Target, dihydroneopterin aldolase from Leeia: MRKLFFRNLRLMASIGFYQHERLRRQTVHINLEVELDDQRLPADDVQYSLDYDYLRDGVVALVKSRHFNLQESLVESIVDLCFTRPEVHAVCVSSAKLEAYSDVEAVGVEIRTSRAEWQGGA

Starting nanobody (VHH): QVQLVETGGGLVQAGGSLRLSCVASGGWYLIRRMGWFRQAPGKERDFVAGIAIIIDVPYYQDSVKGRFTISRDNAKNTVYLQMNSLKPEDTAVYYCKAALFGSTTSSNRNKVWGRGTLVTVSS

A model of the two together, with the target as the first chain:
């Protein structure tokens, strides 16, 4: 089993329930792990690897695409992006606000989903 | 509350085409994924095609790949199913479904069904 991951992808997001959150972007950290089908190998050639740029660019585009009232909605959209790649077997995705409370480093949501669970929720 | 209305069903000869439409009202921005299911007489309701709305990425059951195309129009709050090369085994009631954000919990509150539209494909 192989995993691809992003740790603390730092983005400015329009996210949150309150009016001031609709008017200003805030820093979020996105954490993303995808489990891949166990393919053996490859040559040392980029055409055989999972495209990191596809996932990163997709997350950036999602964050820019609209306001999200809840971190869960952003995270669910990122889950859907990950499963557009057929080799992805399971995912764990989180979003954390860094600026919500002065005495908390981060507050967020994490969703872990298999492909079977994702397809069953169609 | 989100509501879904399907249109475009009817009778068509084998090899023909139909386009189904599903118009959503009451909160397009709440919808995470939309799709089509079908139920033939005496059968279970089966998945046909879906689309993740924000990222605009379709996914299909294998039996319809290459024949059916799902798409969305954000301006009209509508999802389409273009059905080409229709076969008699495609005969079914086709249901539009929306999965709303928060649907990861499998709660029925976050899933919405339309009333269905009949597609009949004659030999």
């Amino acid at each position: 089993m192989r995993k691809l991951f992003f740790r603390n992808l730092r983005l400015m997001a329009s996210i949150g329930f309150y009016q001031h959150e609709r008017l200003r972007r805030q820093t979020v950290h996105i954490n993303l792990e995808v489990e891949l089908d166990d393919q053996r190998l490859p040559a040392d050639d980029v055409q055989y690897s999972l495209d990191y740029d596809y996932l990163r660019d997709g997350v950036v585009a999602l964050v820019k695409s609209r306001h999200f009232n809840l971190q869960e909605s952003l995270v669910e959209s990122i889950v859907d992006l990950c499963f557009t790649r057929p080799e992805v077997h399971a995912v764990c995705v989180s979003s954390a606000k860094l600026e919500a409370y002065s005495d908390v480093e981060a507050v967020g949501v994490e969703i872990r989903t298999s492909r079977a669970e994702w397809q069953g929720g169609a | 509350q989100v509501q879904l209305v399907e249109t475009g069903g009817g009778l068509v000869q084998a090899g023909g085409s139909l386009r189904l439409s599903c118009v959503a009202s009451g909160g397009w921005y709440l919808i995470r994924r939309m799709g089509w299911f079908r139920q033939a007489p005496g059968k279970e309701r089966d998945f046909v095609a879906g689309i993740a709305i924000i990222i605009d990425v379709p996914y299909y059951q294998d039996s319809v790949k290459g024949r059916f195309t799902i798409s969305r129009d954000n301006a009209k709050n509508t999802v389409y199913l273009q059905m080409n090369s229709l076969k008699p085994e495609d005969t079914a009631v086709y249901y539009c479904k929306a999965a709303l954000f928060g649907s990861t919990t499998s709660s029925n509150r976050n899933k919405v069904w339309g009333r269905g539209t009949l597609v009949t494909v004659s030999s």

The site was largely helical, with an acidic patch (target E76 and D80), nonpolar side chains (L62, L81 and W118) and a loop carrying R66 and F68. The binder's CDR1 arginines paired with the acids, CDR2 lay against the nonpolar surface, and CDR3 reached target S73 and E76.

Every structure and outcome here was computed, so all statements about binding are predictions. Each candidate was built from the best design so far, the parent sequence, and its edits were kept only after a predicted gain. Numbering is sequential along each chain, without an antibody scheme. Edited residues belong to the binder, and the partners they touch belong to the target.

## Candidate 1

The edits were I54->D + F101->L + T105->P. I54 had rested against L62, R66 and F68, and F101 against S73, while T105 had no stable partner. The result was a large predicted loss. D54 formed a salt bridge with R66, but the binder shifted, and its R32 lost packing against E76 and D80 and approached R66. Repulsion between those arginines may have outweighed the new bridge.

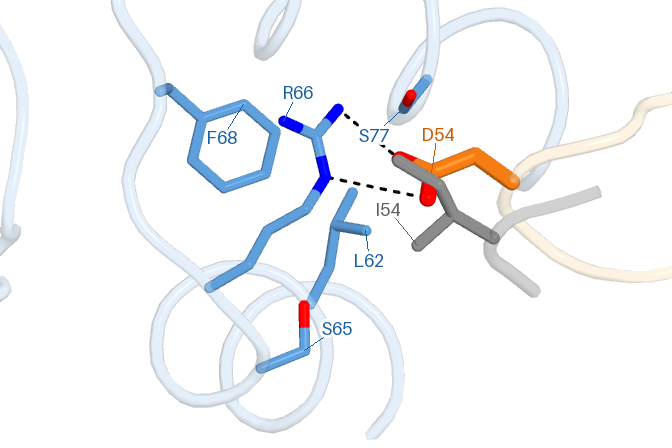
I54->D near target L62, R66, F68 and S77, with the old side chain gray, the new one orange and target residues blue. Only one of the repeated predictions is pictured each time, with dashes for its possible hydrogen bonds; the text counts only contacts that most of the models share.

## Candidate 2

In F101->L + G102->R + S107->D, F101 had touched S73, G102's backbone had hydrogen-bonded to E76, and S107 had no regular contact. The prediction was essentially unchanged, so the parent sequence stayed. R102 bridged to E76 and L101 reached F68, but binder S103 lost its backbone bond to E76. The exchanges probably cancelled out.

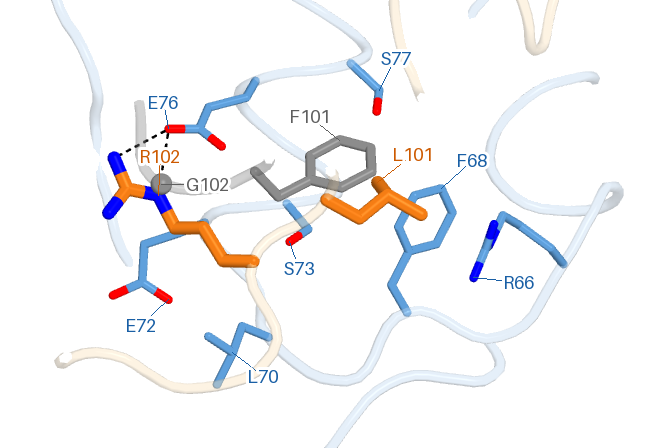
F101->L + G102->R near target F68, S73 and E76.

## Candidate 3

Next came I54->T + F101->L + T104->I. I54 had covered L62, R66 and F68, F101 had met S73, and T104 had grazed E76 and I111. A large predicted loss followed. The binder could not be placed reliably, leaving no contacts to explain it.

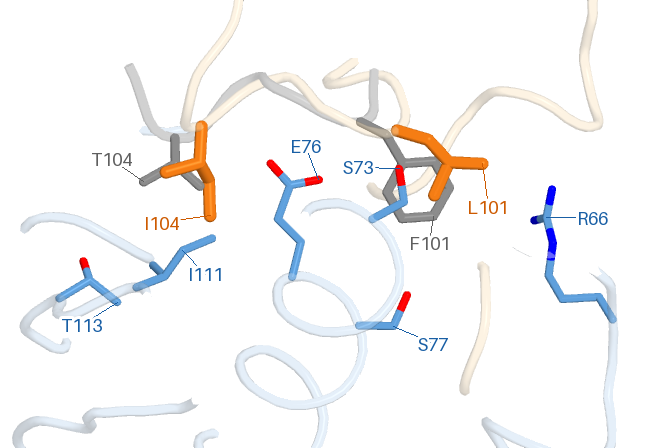
F101->L + T104->I near target S73, E76 and I111.

## Candidate 4

Y59->F + S103->R + T104->N altered a tyrosine lying on W118, a serine whose backbone bonded to E76, and a threonine at the interface's edge. This brought a predicted loss. F59 kept W118, but R103 only brushed E76 and N104 found no partner. The missing backbone bond may have mattered, and an opposite charge nearby did not guarantee a salt bridge.

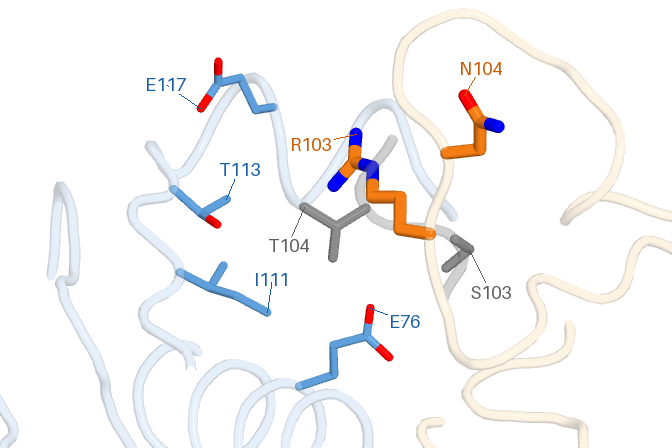
S103->R + T104->N near target E76 and I111.

## Candidate 5

I54->S + Y59->F + G102->D replaced the residues against the L62 patch, W118 and E76, respectively. The predicted loss was large, and no dependable binding arrangement emerged. An aspartate beside E76 could have been repelled, but that remained a guess.

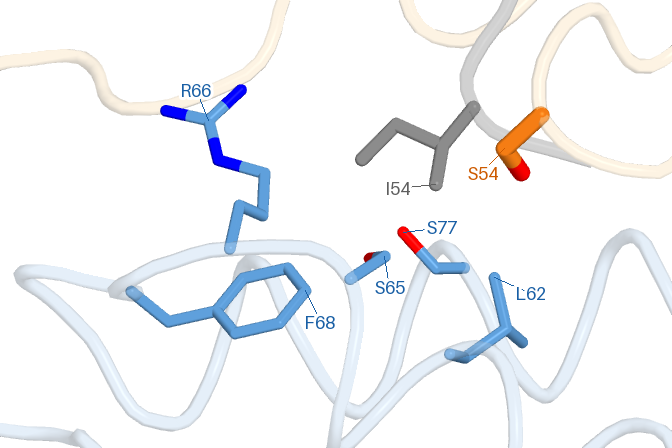
I54->S near target L62, R66 and F68.

## Candidate 6

Before A52->K + F101->H + T104->D, A52 had sat against D80, F101 against S73, and T104 loosely beside E76 and I111. This candidate suffered a large predicted loss. Its placement was too uncertain to show whether K52 could pair with D80, or which edit was responsible.

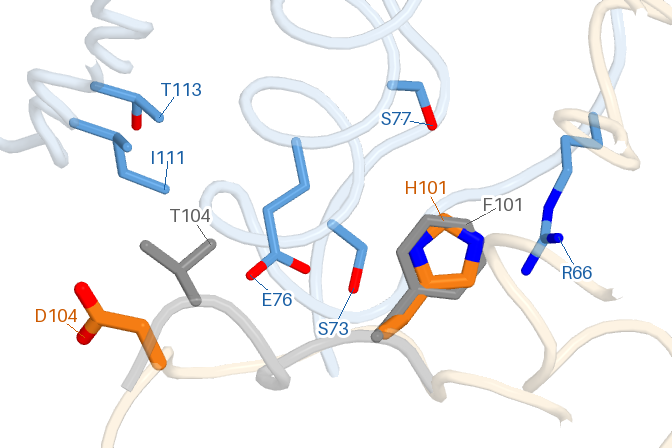
F101->H + T104->D laid onto the earlier design's pose, near target S73, E76 and I111.

## Candidate 7

The edits were A52->L + I54->D + S103->E. A52 had touched D80, I54 had packed against L62, R66 and F68, and S103's backbone had bonded to E76. The outcome was a predicted gain, and this became the parent sequence.

In a shifted pose, L52 lay against D80, E103 hydrogen-bonded to N69, and binder F101 reached R66. D54 had no lasting contact. The larger leucine may have filled space, while E103 gave CDR3 a new anchor. Since I54->D also appeared in candidate 1, its effect seemed to depend on the accompanying edits.

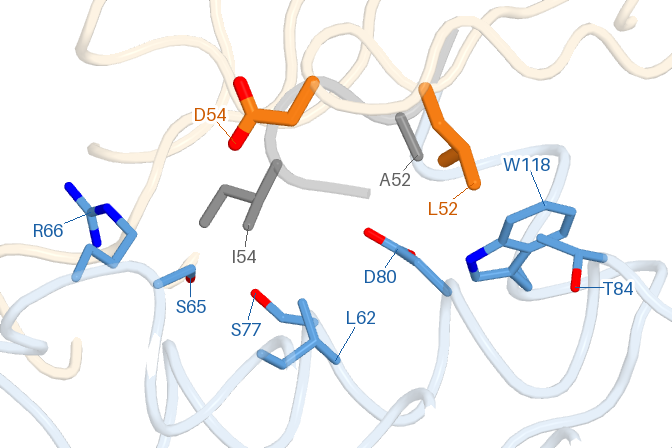
A52->L + I54->D near target L62, R66, D80 and T84.

## Candidate 8

L100->R + F101->V + G102->P rewrote a stretch of CDR3. L100 had no consistent partner, F101 lay against R66 and F68, and G102's backbone bonded to S73. A large loss was predicted. P102 kept that bond and R100 remained unengaged, but V101 only skimmed S73. Valine was probably too short to replace the ring against the target loop.

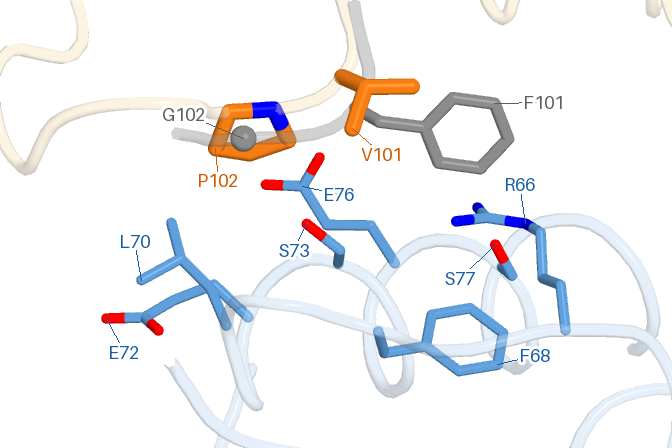
F101->V + G102->P near target R66, F68 and S73.

## Candidate 9

In R33->L + Y59->E + K97->H, all three old residues had contacted the target's C-terminal segment, from W118 to A122, and R33 had also bridged to D80. Together the edits gave a predicted loss. L33 scarcely reached D80 or W118, E59 moved to T84, and H97 lost steady contact. Giving up both the salt bridge and the hold on that segment likely contributed.

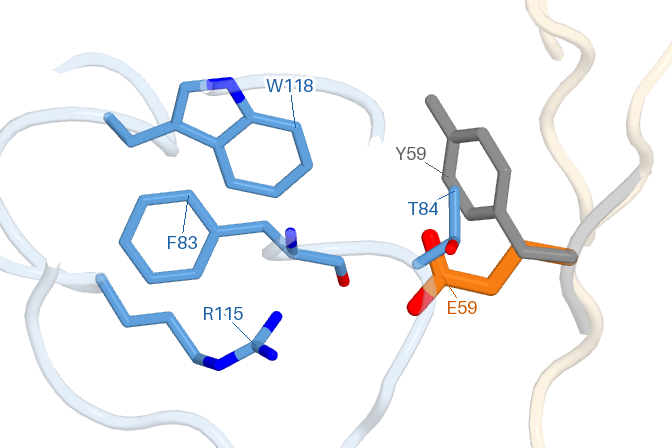
Y59->E near target T84 and W118, with the old binder laid onto the new pose.

## Candidate 10

R32->S + Y59->L + F101->N replaced an arginine paired with E76 and D80, a tyrosine against W118, Q119 and A122, and the ring against R66 and F68. The predicted loss was large. N101 made hydrogen bonds to H67 and N69, and L59 still met W118, but S32 reached neither acid. Binder R33 turned to E76 and left W118, suggesting that one arginine could not do the work of two.

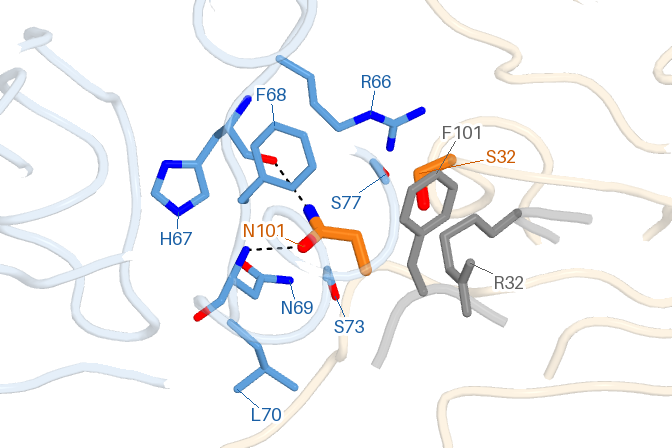
R32->S + F101->N near target R66, H67, F68 and N69.

## Candidate 11

With R32->L + R33->L + T104->Y, both arginines paired with the acidic patch were replaced, along with a threonine lacking stable contacts. The candidate showed a predicted loss. L33 touched D80 and Y104 touched E76, while L32 hardly engaged. Neutral packing apparently could not substitute for complementary charge.

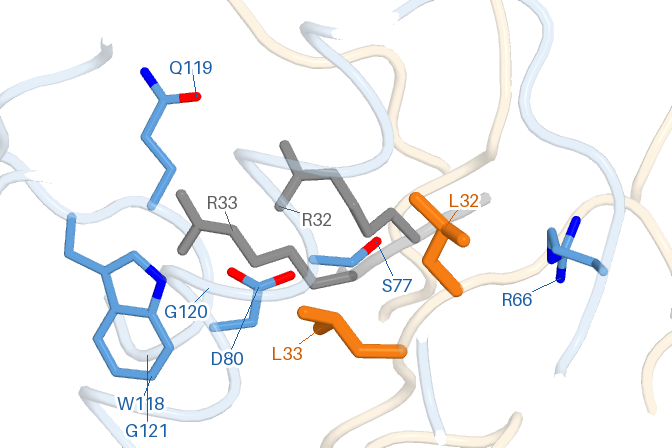
R32->L + R33->L near target S77, D80 and W118.

## Candidate 12

Next were Y29->S + V57->I + G102->R. In the parent sequence, Y29 had no persistent contact, V57 rested on T84, and G102's backbone bonded to S73. A predicted gain made this the new parent sequence.

The pose shifted, S29's backbone bonded to R66, and I57 kept T84. R102 lay along L70 and bridged to E76, suiting arginine's long stalk and charged tip. Binder D54 now paired with R66. The added charge pairs plausibly helped, though G102->R had also featured in the neutral candidate 2, and no edit was tested alone.

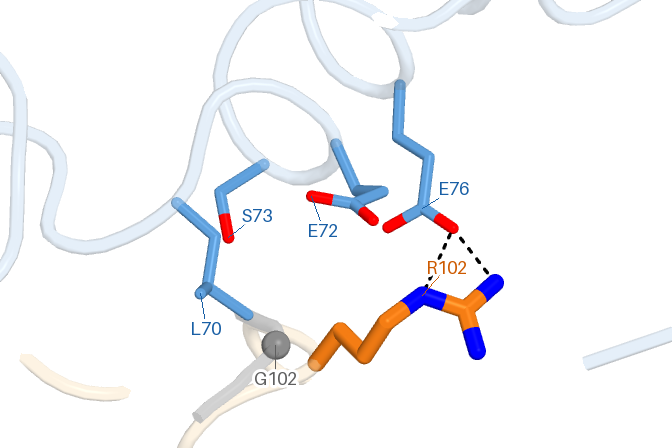
G102->R near target L70, S73 and E76.

## Candidate 13

D54->H + I57->K + Y59->V changed CDR2, where D54 had touched S65 and bridged to R66, I57 had met T84, and Y59 had covered T84 and W118. The result was a large predicted loss. V59 kept both partners and K57 reached target Y54 and L81, but H54 lost the bridge. Binder E103 paired with R66 instead. Placing lysine's charge against a largely nonpolar surface may have been costly.

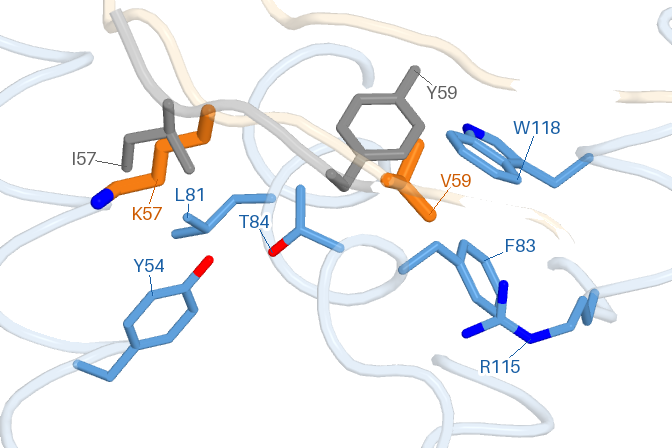
I57->K + Y59->V near target Y54, L81, T84 and W118.

## Candidate 14

Y59->N + F101->Q + R102->Y replaced the rings against W118 and F68, and the arginine paired with E76. This produced a large predicted loss. N59 and Q101 hydrogen-bonded to Q119 and R66, respectively, and Y102 touched S73. These contacts probably failed to repay the lost aromatic packing and salt bridge.

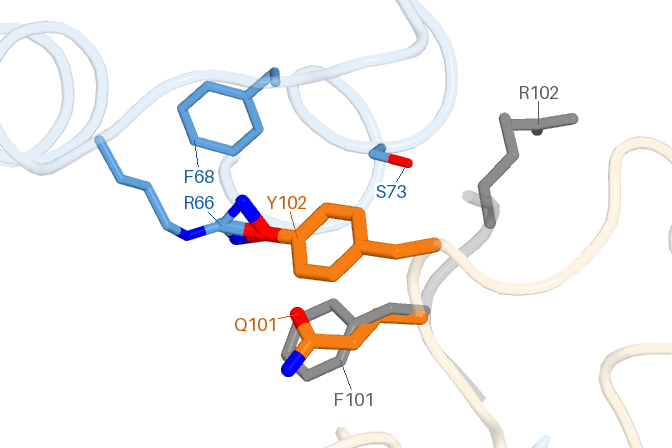
F101->Q + R102->Y near target R66, F68 and S73, with the old binder laid onto the new pose.

## Candidate 15

Before R33->I + I55->Y + E103->D, R33 had bridged to D80, I55 had nestled against A61 and L62, and E103 had touched N69 and bonded to S73. A large predicted loss resulted. Y55 reached G58, L62, S77 and L81, but I33 could not pair with D80, and the shorter D103 lost both partners. Binder R32 also lost its bridge to E76. The broader packing seemed a poor trade for those polar anchors.

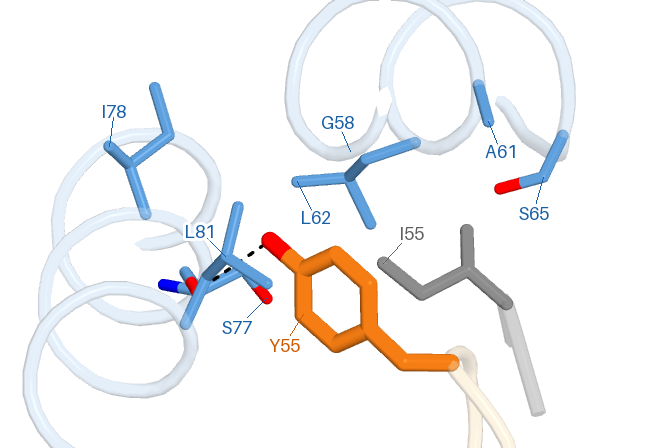
I55->Y near target G58, L62, S77 and L81.

## Candidate 16

In L52->I + D54->E + Y59->Q, L52 had packed against D80, L81 and T84, D54 had paired with R66, and Y59 had covered T84 and W118. The predicted loss was large. I52 left L81 and T84, E54 made no bridge, and Q59 retained only W118. Binder I55 also slipped off A61 and L62. Side-chain length and branching likely mattered even where chemistry was conserved.

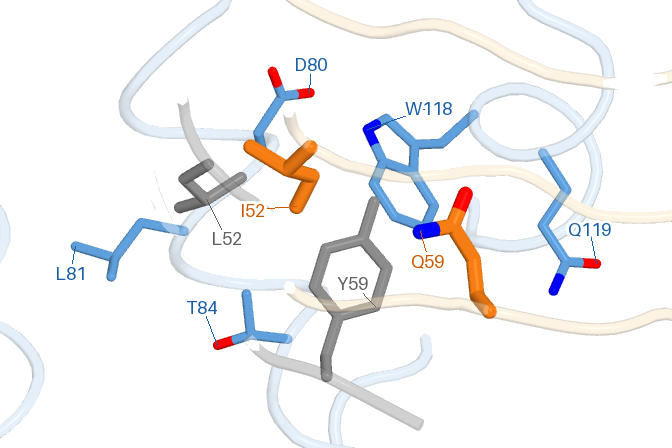
L52->I + Y59->Q near target D80, L81, T84 and W118.

## The overall best

Candidate 12 was the best design, a large predicted gain over the start, with a confidently modelled interface. It carried Y29->S + A52->L + I54->D + V57->I + G102->R + S103->E.

Final sequence: QVQLVETGGGLVQAGGSLRLSCVASGGWSLIRRMGWFRQAPGKERDFVAGILIDIDIPYYQDSVKGRFTISRDNAKNTVYLQMNSLKPEDTAVYYCKAALFRETTSSNRNKVWGRGTLVTVSS

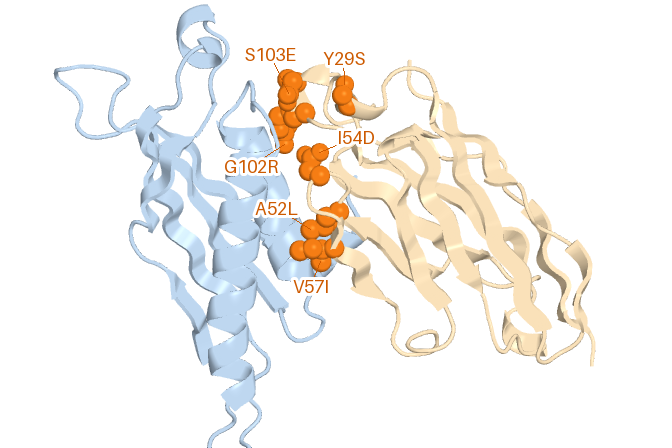
The final complex, with the target pale blue, the binder pale orange and side chains differing from the start as orange spheres.

## What this target wants

The predictions favored arginines at binder positions 32, 33 and 102, facing target E76 and D80. Beside them, they favored aliphatic L52, I55 and I57 along the target helices from A61 and L62 to L81 and T84, with binder Y59 against W118 and F101 against R66 and F68. At the rim, binder D54 and the backbone of S29 met target R66, while binder E103 met N69 and S73.

The predictions disfavored candidates that neutralized the CDR1 arginines, replaced Y59, put a small or polar residue at 101, or changed the length of the acids at 54 and 103. Because edits always came in groups, these preferences were inferences, and they pointed to preserving the charge pairs and the close packing together.